# Design review: a minibinder against UDP-glucuronic acid decarboxylase 1

The target is UDP-glucuronic acid decarboxylase 1.

Target sequence: MSTPTRVLVTGGAGFVGSHLVARLMEQGCQVTVLDNLFTGRLENIKQFLDNPRFKFIQADVIDPIDIPVDKIFHLACPASPPAYMKDPVHTLETCVTGTHNMLKLAQKYNARMLYTSTSEVYGDPLEHPQSEKYWGHVNCRGIRSCYDEGKRAAETLCFEYGRKGVWIRTARLFNTYGPNMDPKDGRVVSNFIMQALQGQDLTIYGTGDQTRSFTYVSDTVAGLLALIDSNIKGACNIGNPHEFTIKQFAELVQQRVNQNVKIIYMEKAADDPRQRKPDITKAMRKLGWEPKVMLEQGLDPTIAYFRTYVDKK

Starting binder sequence: MKRKKATVKELKVEDIEEVLKFLIKYMESKGLDELEVRIEFDGKWKAYEVEYSKSPRGRPILIFERVKD

Folding the sequences together gives this model.
Amino acid sequence: MSTPTRVLVTGGAGFVGSHLVARLMEQGCQVTVLDNLFTGRLENIKQFLDNPRFKFIQADVIDPIDIPVDKIFHLACPASPPAYMKDPVHTLETCVTGTHNMLKLAQKYNARMLYTSTSEVYGDPLEHPQSEKYWGHVNCRGIRSCYDEGKRAAETLCFEYGRKGVWIRTARLFNTYGPNMDPKDGRVVSNFIMQALQGQDLTIYGTGDQTRSFTYVSDTVAGLLALIDSNIKGACNIGNPHEFTIKQFAELVQQRVNQNVKIIYMEKAADDPRQRKPDITKAMRKLGWEPKVMLEQGLDPTIAYFRTYVDKK
Amino acid sequence: MKRKKATVKELKVEDIEEVLKFLIKYMESKGLDELEVRIEFDGKWKAYEVEYSKSPRGRPILIFERVKD
């Protein structure tokens, strides 16, 4: 095909989105980014502004937009607790109304759409690891409800449009890290690295025995690219199943960045689950996808990125 | 419906996001729907086409794309 594939990336100025944009540009696609820059940073995509195959639209996904597309990667949503708690109603509207607008766009142009959901749809899970068959254990009236319930409702919208014949794929992303993370993101990876770089003690909420999987951004993007063109119609976990406790991660950051800081413990946040680990059997078998970058390998470029950010200030 | 276009606005910037805020305010104040802007990054001038409109809810929409100089 001599005509470039027309791709829309909502949230493309964000962390994961900017890496996805880079891969799509390398593939020769015509790429449009839609971002309201609430958490997205134009700095993450400024390198592409020179390219005539690249277009940037500053807009809120809650407002409908009509552009011809062949594929939609719908990533737009505030994804960190500090970000989505600033305006919980807008967060919920972004998840629900924004996703609905993208589904209508996909339907209009017969485009392939991928929606980025979250491991937080599993809530405080009663199963370990979490498979896509698990319905979730979610507090609908908790601190994180605007995000957790918004993402769950958006998945339902995606499911119902899929039943109407829209090509829709749903990725449940587990904790992703790497360069271009917002240093003020507020999640554990950015918090620990920034605390250590700034000579502050590393803050663990709860006992630190809770576990997380940590997925390097290149693996996440590879998963998104594989999933959108796949025949997987149900949700699909995209993550690295290798487990670390929060305490183990804090110790790793302490050792690599600043051995003079202490690890301190604070009261556990409401609705913060103790265990998260993806069951990636579906991704491995049906996509031929698995994570390739282990935490020890991905952490160094992530620290280097944050160190460069701190030094420029 | 007539689309109002200005031919060139030249900007030297250190922060591209401040350019976007300026463009929204400038285009609103001049009633422009389209603008060609030349922006200097790191000593190099590059031309962009900028389109401005409002969503049905009144929110600004700015479309920003590279044009060949």

All structures and outcomes here are computed predictions, not laboratory measurements.

## 1. E40F

Predicted binding deteriorates after E40F, and the starting design stays. Binder E40, on strand 2, has no stable target contact, and the variant cannot be placed reliably on the target. The contacts do not explain the loss.

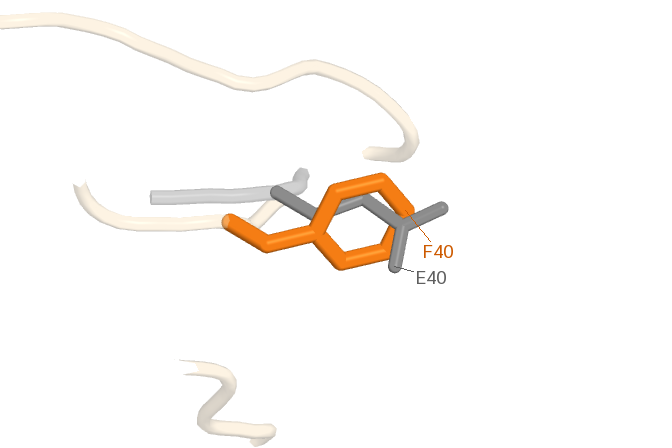
E40F, with the old side chain gray and the new one orange; target residues, blue in other close-ups, are too distant to appear. Only one of the repeated predictions is pictured each time, with dashes for its possible hydrogen bonds; the text follows the consensus of the predictions, so the two can differ.

## 2. K46A

Following K46A, the complex is predicted to be less stable, so the edit is dropped. Binder K46, on strand 3, lies against target D50 and forms a salt bridge with it. With alanine the binding arrangement becomes uncertain, suggesting that a longer side chain helps here, though not necessarily through its charge.

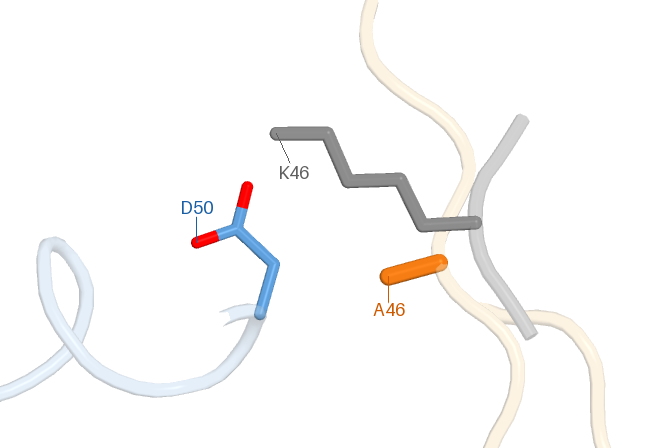
K46A beside target D50.

## 3. I24M/E65Q

The predicted effect of I24M/E65Q on binding is strongly favorable, making this the best design so far. On helix 1, M24 rests against target Q58, which I24 only grazed, perhaps because methionine reaches farther. On strand 4, Q65 loses the salt bridge to target K55 but stays against it and hydrogen-bonds to the backbone of target P52. Binder E17 also gains contact with target L37. Neither edit can be credited alone.

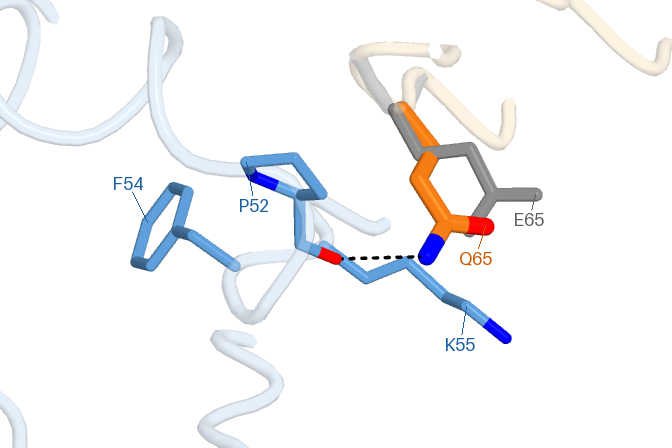
E65Q with target P52, F54 and K55.

## 4. E17F/Y48E

Compared with the best design so far, the E17F/Y48E variant shows a large loss of predicted affinity and is discarded. Binder E17, on helix 1, contacts target L37 and L42 and hydrogen-bonds to the L42 backbone, while Y48, on strand 3, covers target L49. The variant has no dependable placement. Possible causes include a bulky ring at 17 and a charge facing a nonpolar leucine at 48.

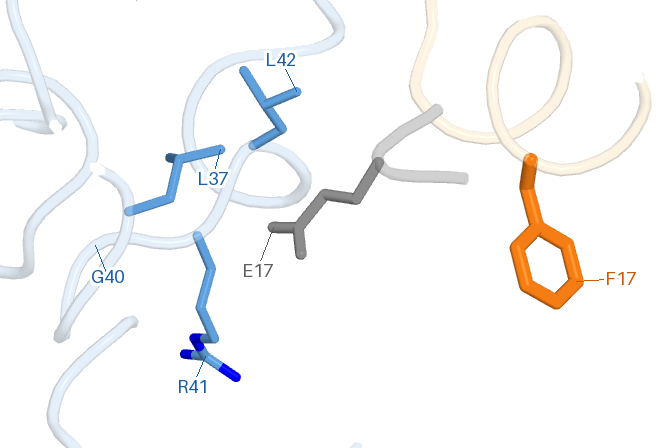
E17F, overlaid on the earlier design's pose, with target L37, G40, R41 and L42.

## 5. E17A/L62I

With E17A/L62I, modelled binding appears unaffected, and neither edit is kept. A17 gives up the glutamate's contacts and only brushes target L42. On strand 4, I62 preserves the backbone hydrogen bond to target Q58 and adds packing there, while binder R66 loses a salt bridge to target D50. Either the lost contacts matter little or I62 offsets them.

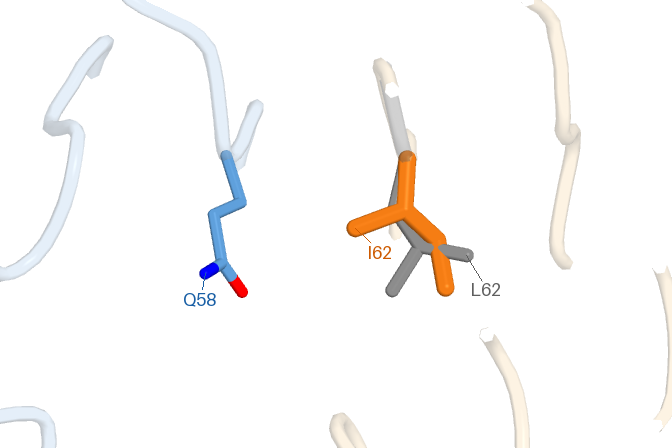
L62I beside target Q58.

## 6. L20F/K46Y

For predicted binding, L20F/K46Y is highly detrimental, and the pair is rejected. F20, on helix 1, meets target L42 and F56 as leucine did. Y46 still touches target D50 but cannot form a salt bridge. Binder E17 also loses target L37, and binder R66 its salt bridge to D50. The larger rings may shift the binder enough to weaken these contacts.

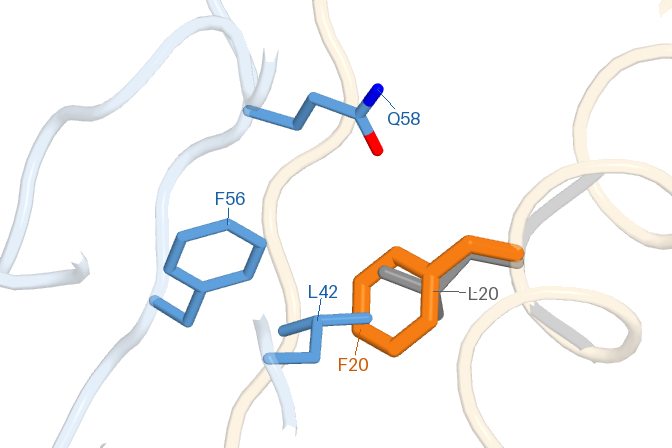
L20F with target L42, F56 and Q58.

## 7. L20G/Y48H

Computed binding deteriorates after L20G/Y48H, so both edits are dropped. G20 abandons the packing against target L42 and F56, and H48 exchanges packing against target L49 for a hydrogen bond to its backbone. Binder V13 gains target K46, and binder E17 trades target L37 for R41 and the E43 backbone. These additions apparently cannot replace the nonpolar contact, and glycine may also loosen the helix.

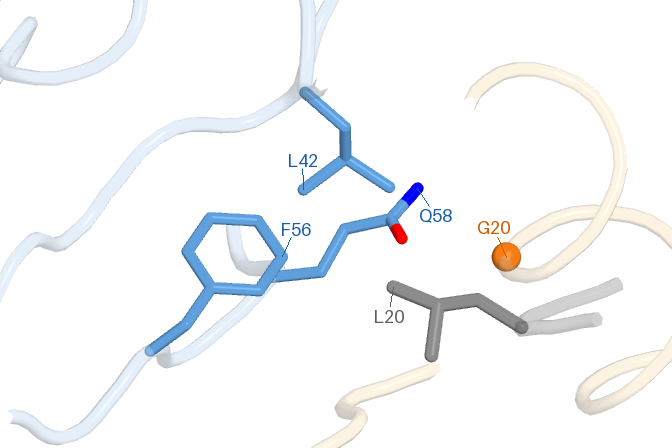
L20G with target L42, F56 and Q58.

## 8. I16P

Following I16P, the modelled complex is more stable, and the variant becomes the best design so far. Binder I16 lay against target L42 and L49, whereas P16 meets target L42 and K46. Proline often suits the beginning of a helix, and this position is early in helix 1, so its rigidity may help seat the binder.

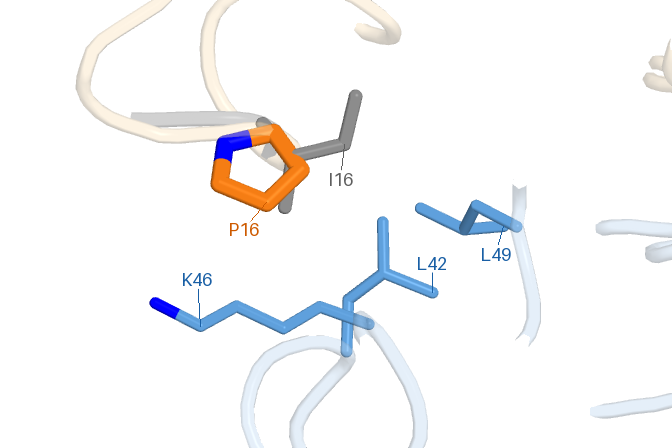
I16P with target L42, K46 and L49.

## 9. V19A/S29A/I63S

V19A/S29A/I63S has a favorable effect on predicted binding, and all three edits carry forward. Positions 19 and 29, on helix 1, make no lasting target contact before or after. On strand 4, I63 pressed against target K55 and I57, while S63 only skims K55, F56 and I57. Binder P16 gains target L49. Alanine may steady the helix, or serine may let the strand settle, but their effects cannot be separated.

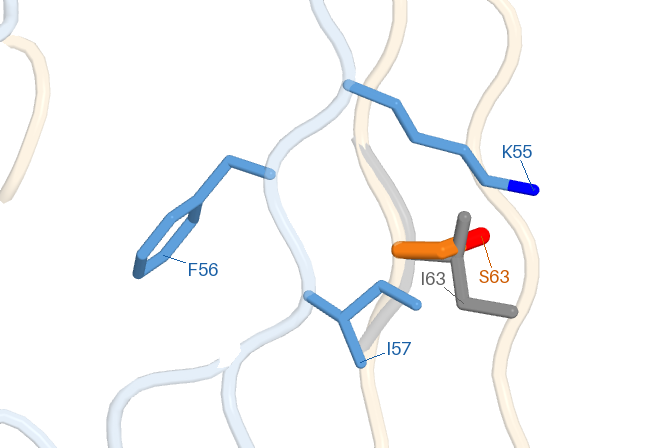
I63S with target K55, F56 and I57.

## 10. K46E/F64I

Against the best design so far, the binder carrying K46E/F64I gains predicted affinity and takes its place. E46 loses the salt bridge to target D50 and scarcely reaches it. On strand 4, I64 keeps the backbone hydrogen bond to target F56 and moves its packing from target L49 to F56.

Binder F41 and Y48 now cover L49, and binder K44 forms a salt bridge to D50 as R66 loses one. This handover may explain why the lysine at 46 is dispensable here although K46A fares poorly.

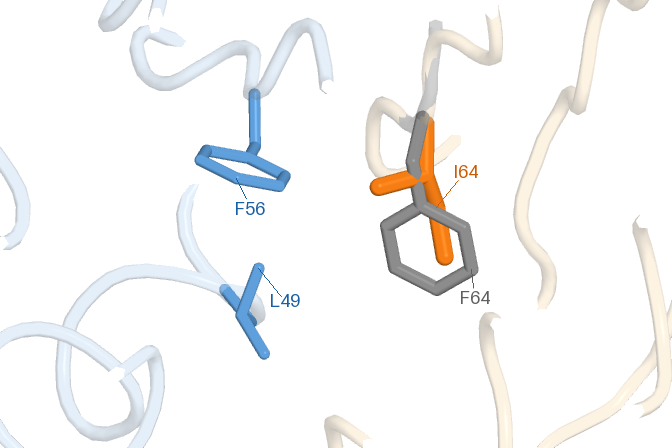
F64I with target L49 and F56.

## 11. K2E/A6G/E36K

In the presence of K2E/A6G/E36K, predicted binding appears unchanged, and the edits are not retained. Loop positions 2 and 6 and strand 2 position 36 have no persistent target contact in either form. Binder M24 loses target Q58 and binder K68 loses target P52, without evident cost.

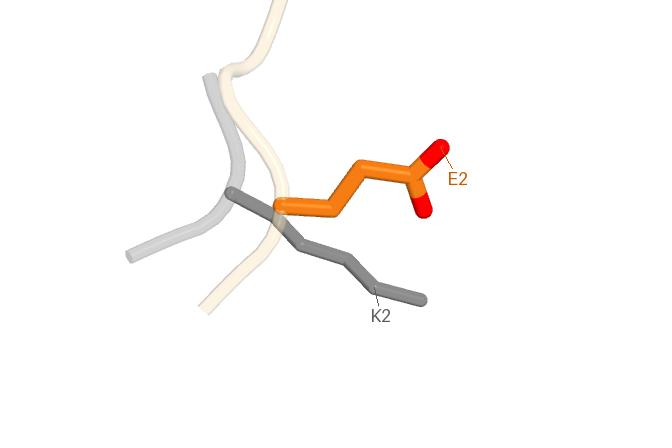
K2E, with no target residue near enough to show.

## 12. R3K/E46L

For modelled binding, R3K/E46L is neutral, and the best design so far stands. Loop position 3 stays out of steady contact. L46 fits against target D50 more closely than glutamate did, and binder Y48 gains a hydrogen bond to the backbone of target L49, with no net benefit.

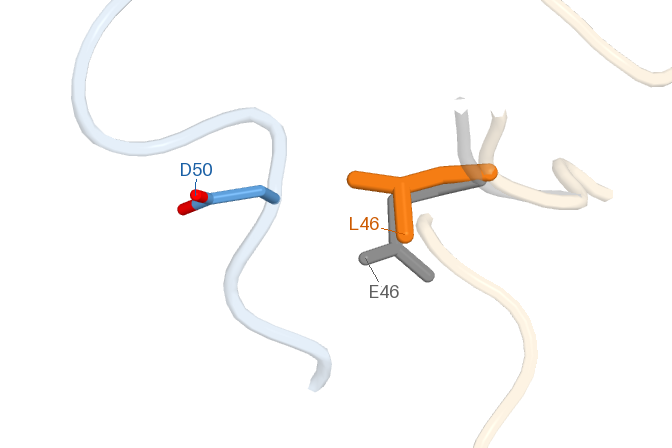
E46L beside target D50.

## 13. E46L

Predicted binding remains comparable after E46L alone, which is not adopted. The same contacts with target D50 and L49 appear, so R3K was probably not masking a gain. Position 46 seems tolerant in this background, perhaps because binder K44 supplies the salt bridge.

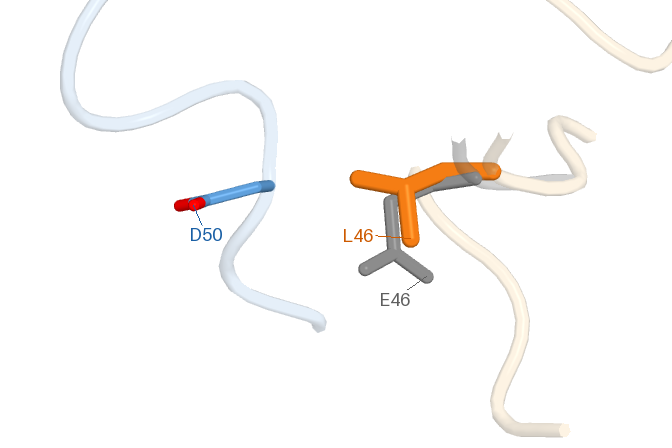
The single edit E46L with target D50.

## 14. R57Q/R59L

Following R57Q/R59L, the complex is predicted to be far less stable, and both arginines stay. Loop residue R57 only grazed target I62 and D63, and Q57 still grazes D63. On strand 4, L59 cannot reproduce the salt bridge from R59 to target D63. That missing charge pair is the likeliest cause, though R59L is not tested alone.

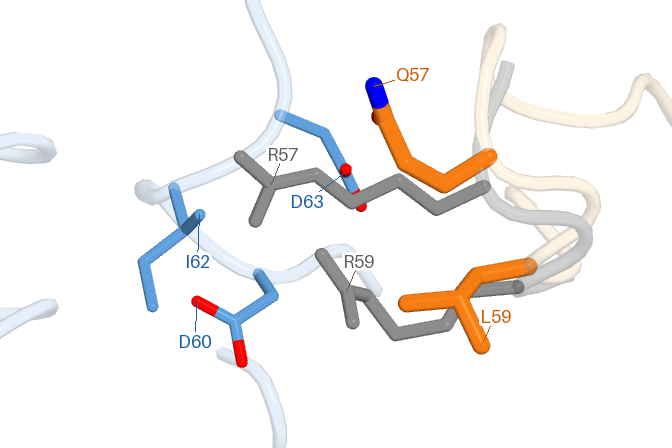
R57Q/R59L with target D60, I62 and D63.

## 15. L20K/K68E

The computed effect of L20K/K68E on binding is detrimental, so the pair is dropped. K20 retains target L42 but leaves F56 to contact and hydrogen-bond with Q58. Loop residue 68 touches target P52 either way. Binder E17 loses its contacts with target L37 and L42, suggesting that a charge at this nonpolar patch displaces the helix.

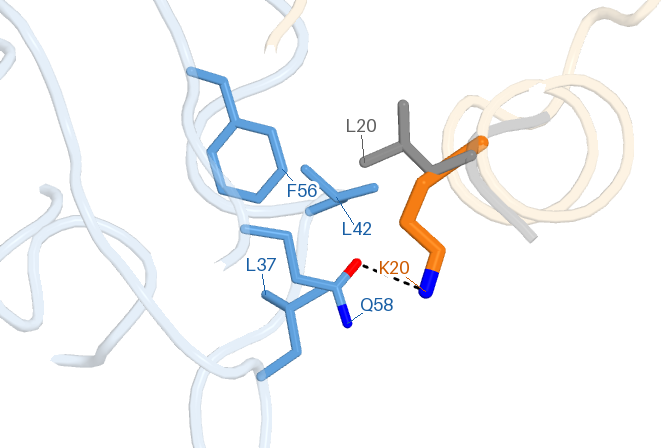
L20K with target L37, L42, F56 and Q58.

## 16. R59V/L62F/S63N

Relative to the best design so far, R59V/L62F/S63N shows a large loss of predicted affinity and is rejected. These strand 4 positions supplied, respectively, the salt bridge to target D63, backbone pairing with Q58 and packing against I57. The variant's placement is too uncertain to describe new contacts. Valine cannot form the salt bridge, and the other edits may disturb strand pairing.

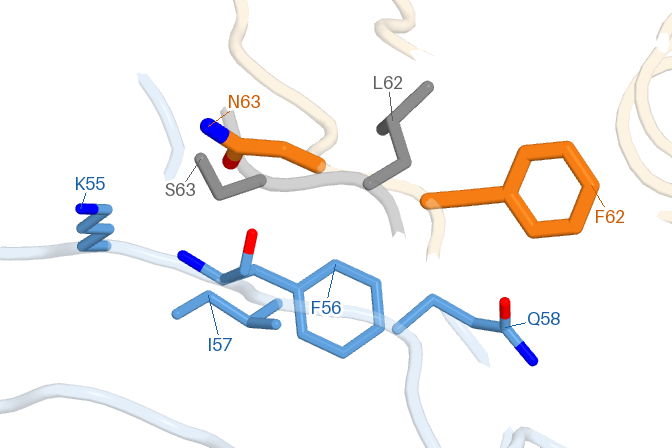
L62F/S63N with target K55, F56, I57 and Q58.

## 17. E17R/S55G/R57Q

With E17R/S55G/R57Q, modelled binding appears diminished, and the edits are discarded. R17 only brushes target G40 and L42, losing the glutamate's packing and hydrogen bond. On strand 3, G55 loses serine's hydrogen bond to target D63 and, like Q57, touches it only lightly. Binder P56 gains target D63 and P64, apparently too little to offset losses at two sites.

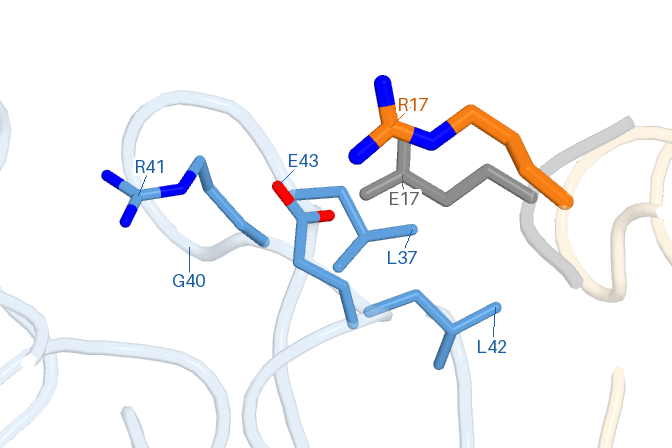
E17R with target L37, G40, R41, L42 and E43.

## Final design

The overall best is variant 10, which carries I16P/V19A/I24M/S29A/K46E/I63S/F64I/E65Q. It is predicted to bind far better than the start, with a confidently modelled interface.

Final sequence: MKRKKATVKELKVEDPEEALKFLMKYMEAKGLDELEVRIEFDGKWEAYEVEYSKSPRGRPILSIQRVKD

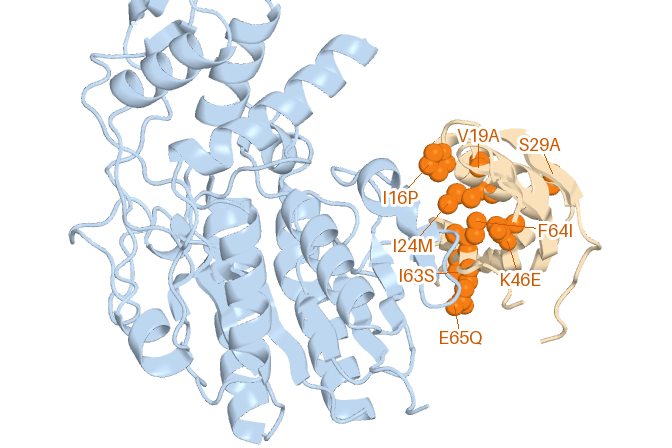
The final complex, with the target pale blue, the binder pale orange and side chains that differ from the start as orange spheres.

## What this target wants from a binder

The predictions favor a binder strand whose positions 62 and 64 pair with the backbone of target Q58 and F56. Small S63, branched I64 and neutral, polar Q65 suit this strand, though each arrives with other edits.

They also favor nonpolar cover for target L42, L49 and F56, supplied by binder P16, L20, F41, Y48 and I64, with M24 reaching target Q58. Only proline at 16 yields a gain as a single edit. Leucine is the safest choice at 20, since variants containing phenylalanine, glycine or lysine there all lose predicted affinity, each alongside a second edit. The same caution applies to replacing Y48 with a polar residue.

Around this patch, the preferred design pairs binder R59 and S55 with target D63, binder K44 with target D50, and binder D42 with target K46. The predictions argue against removing the positive charge at 59 or leaving D50 without a positive partner, and, less directly, against replacing E17 with a bulky residue.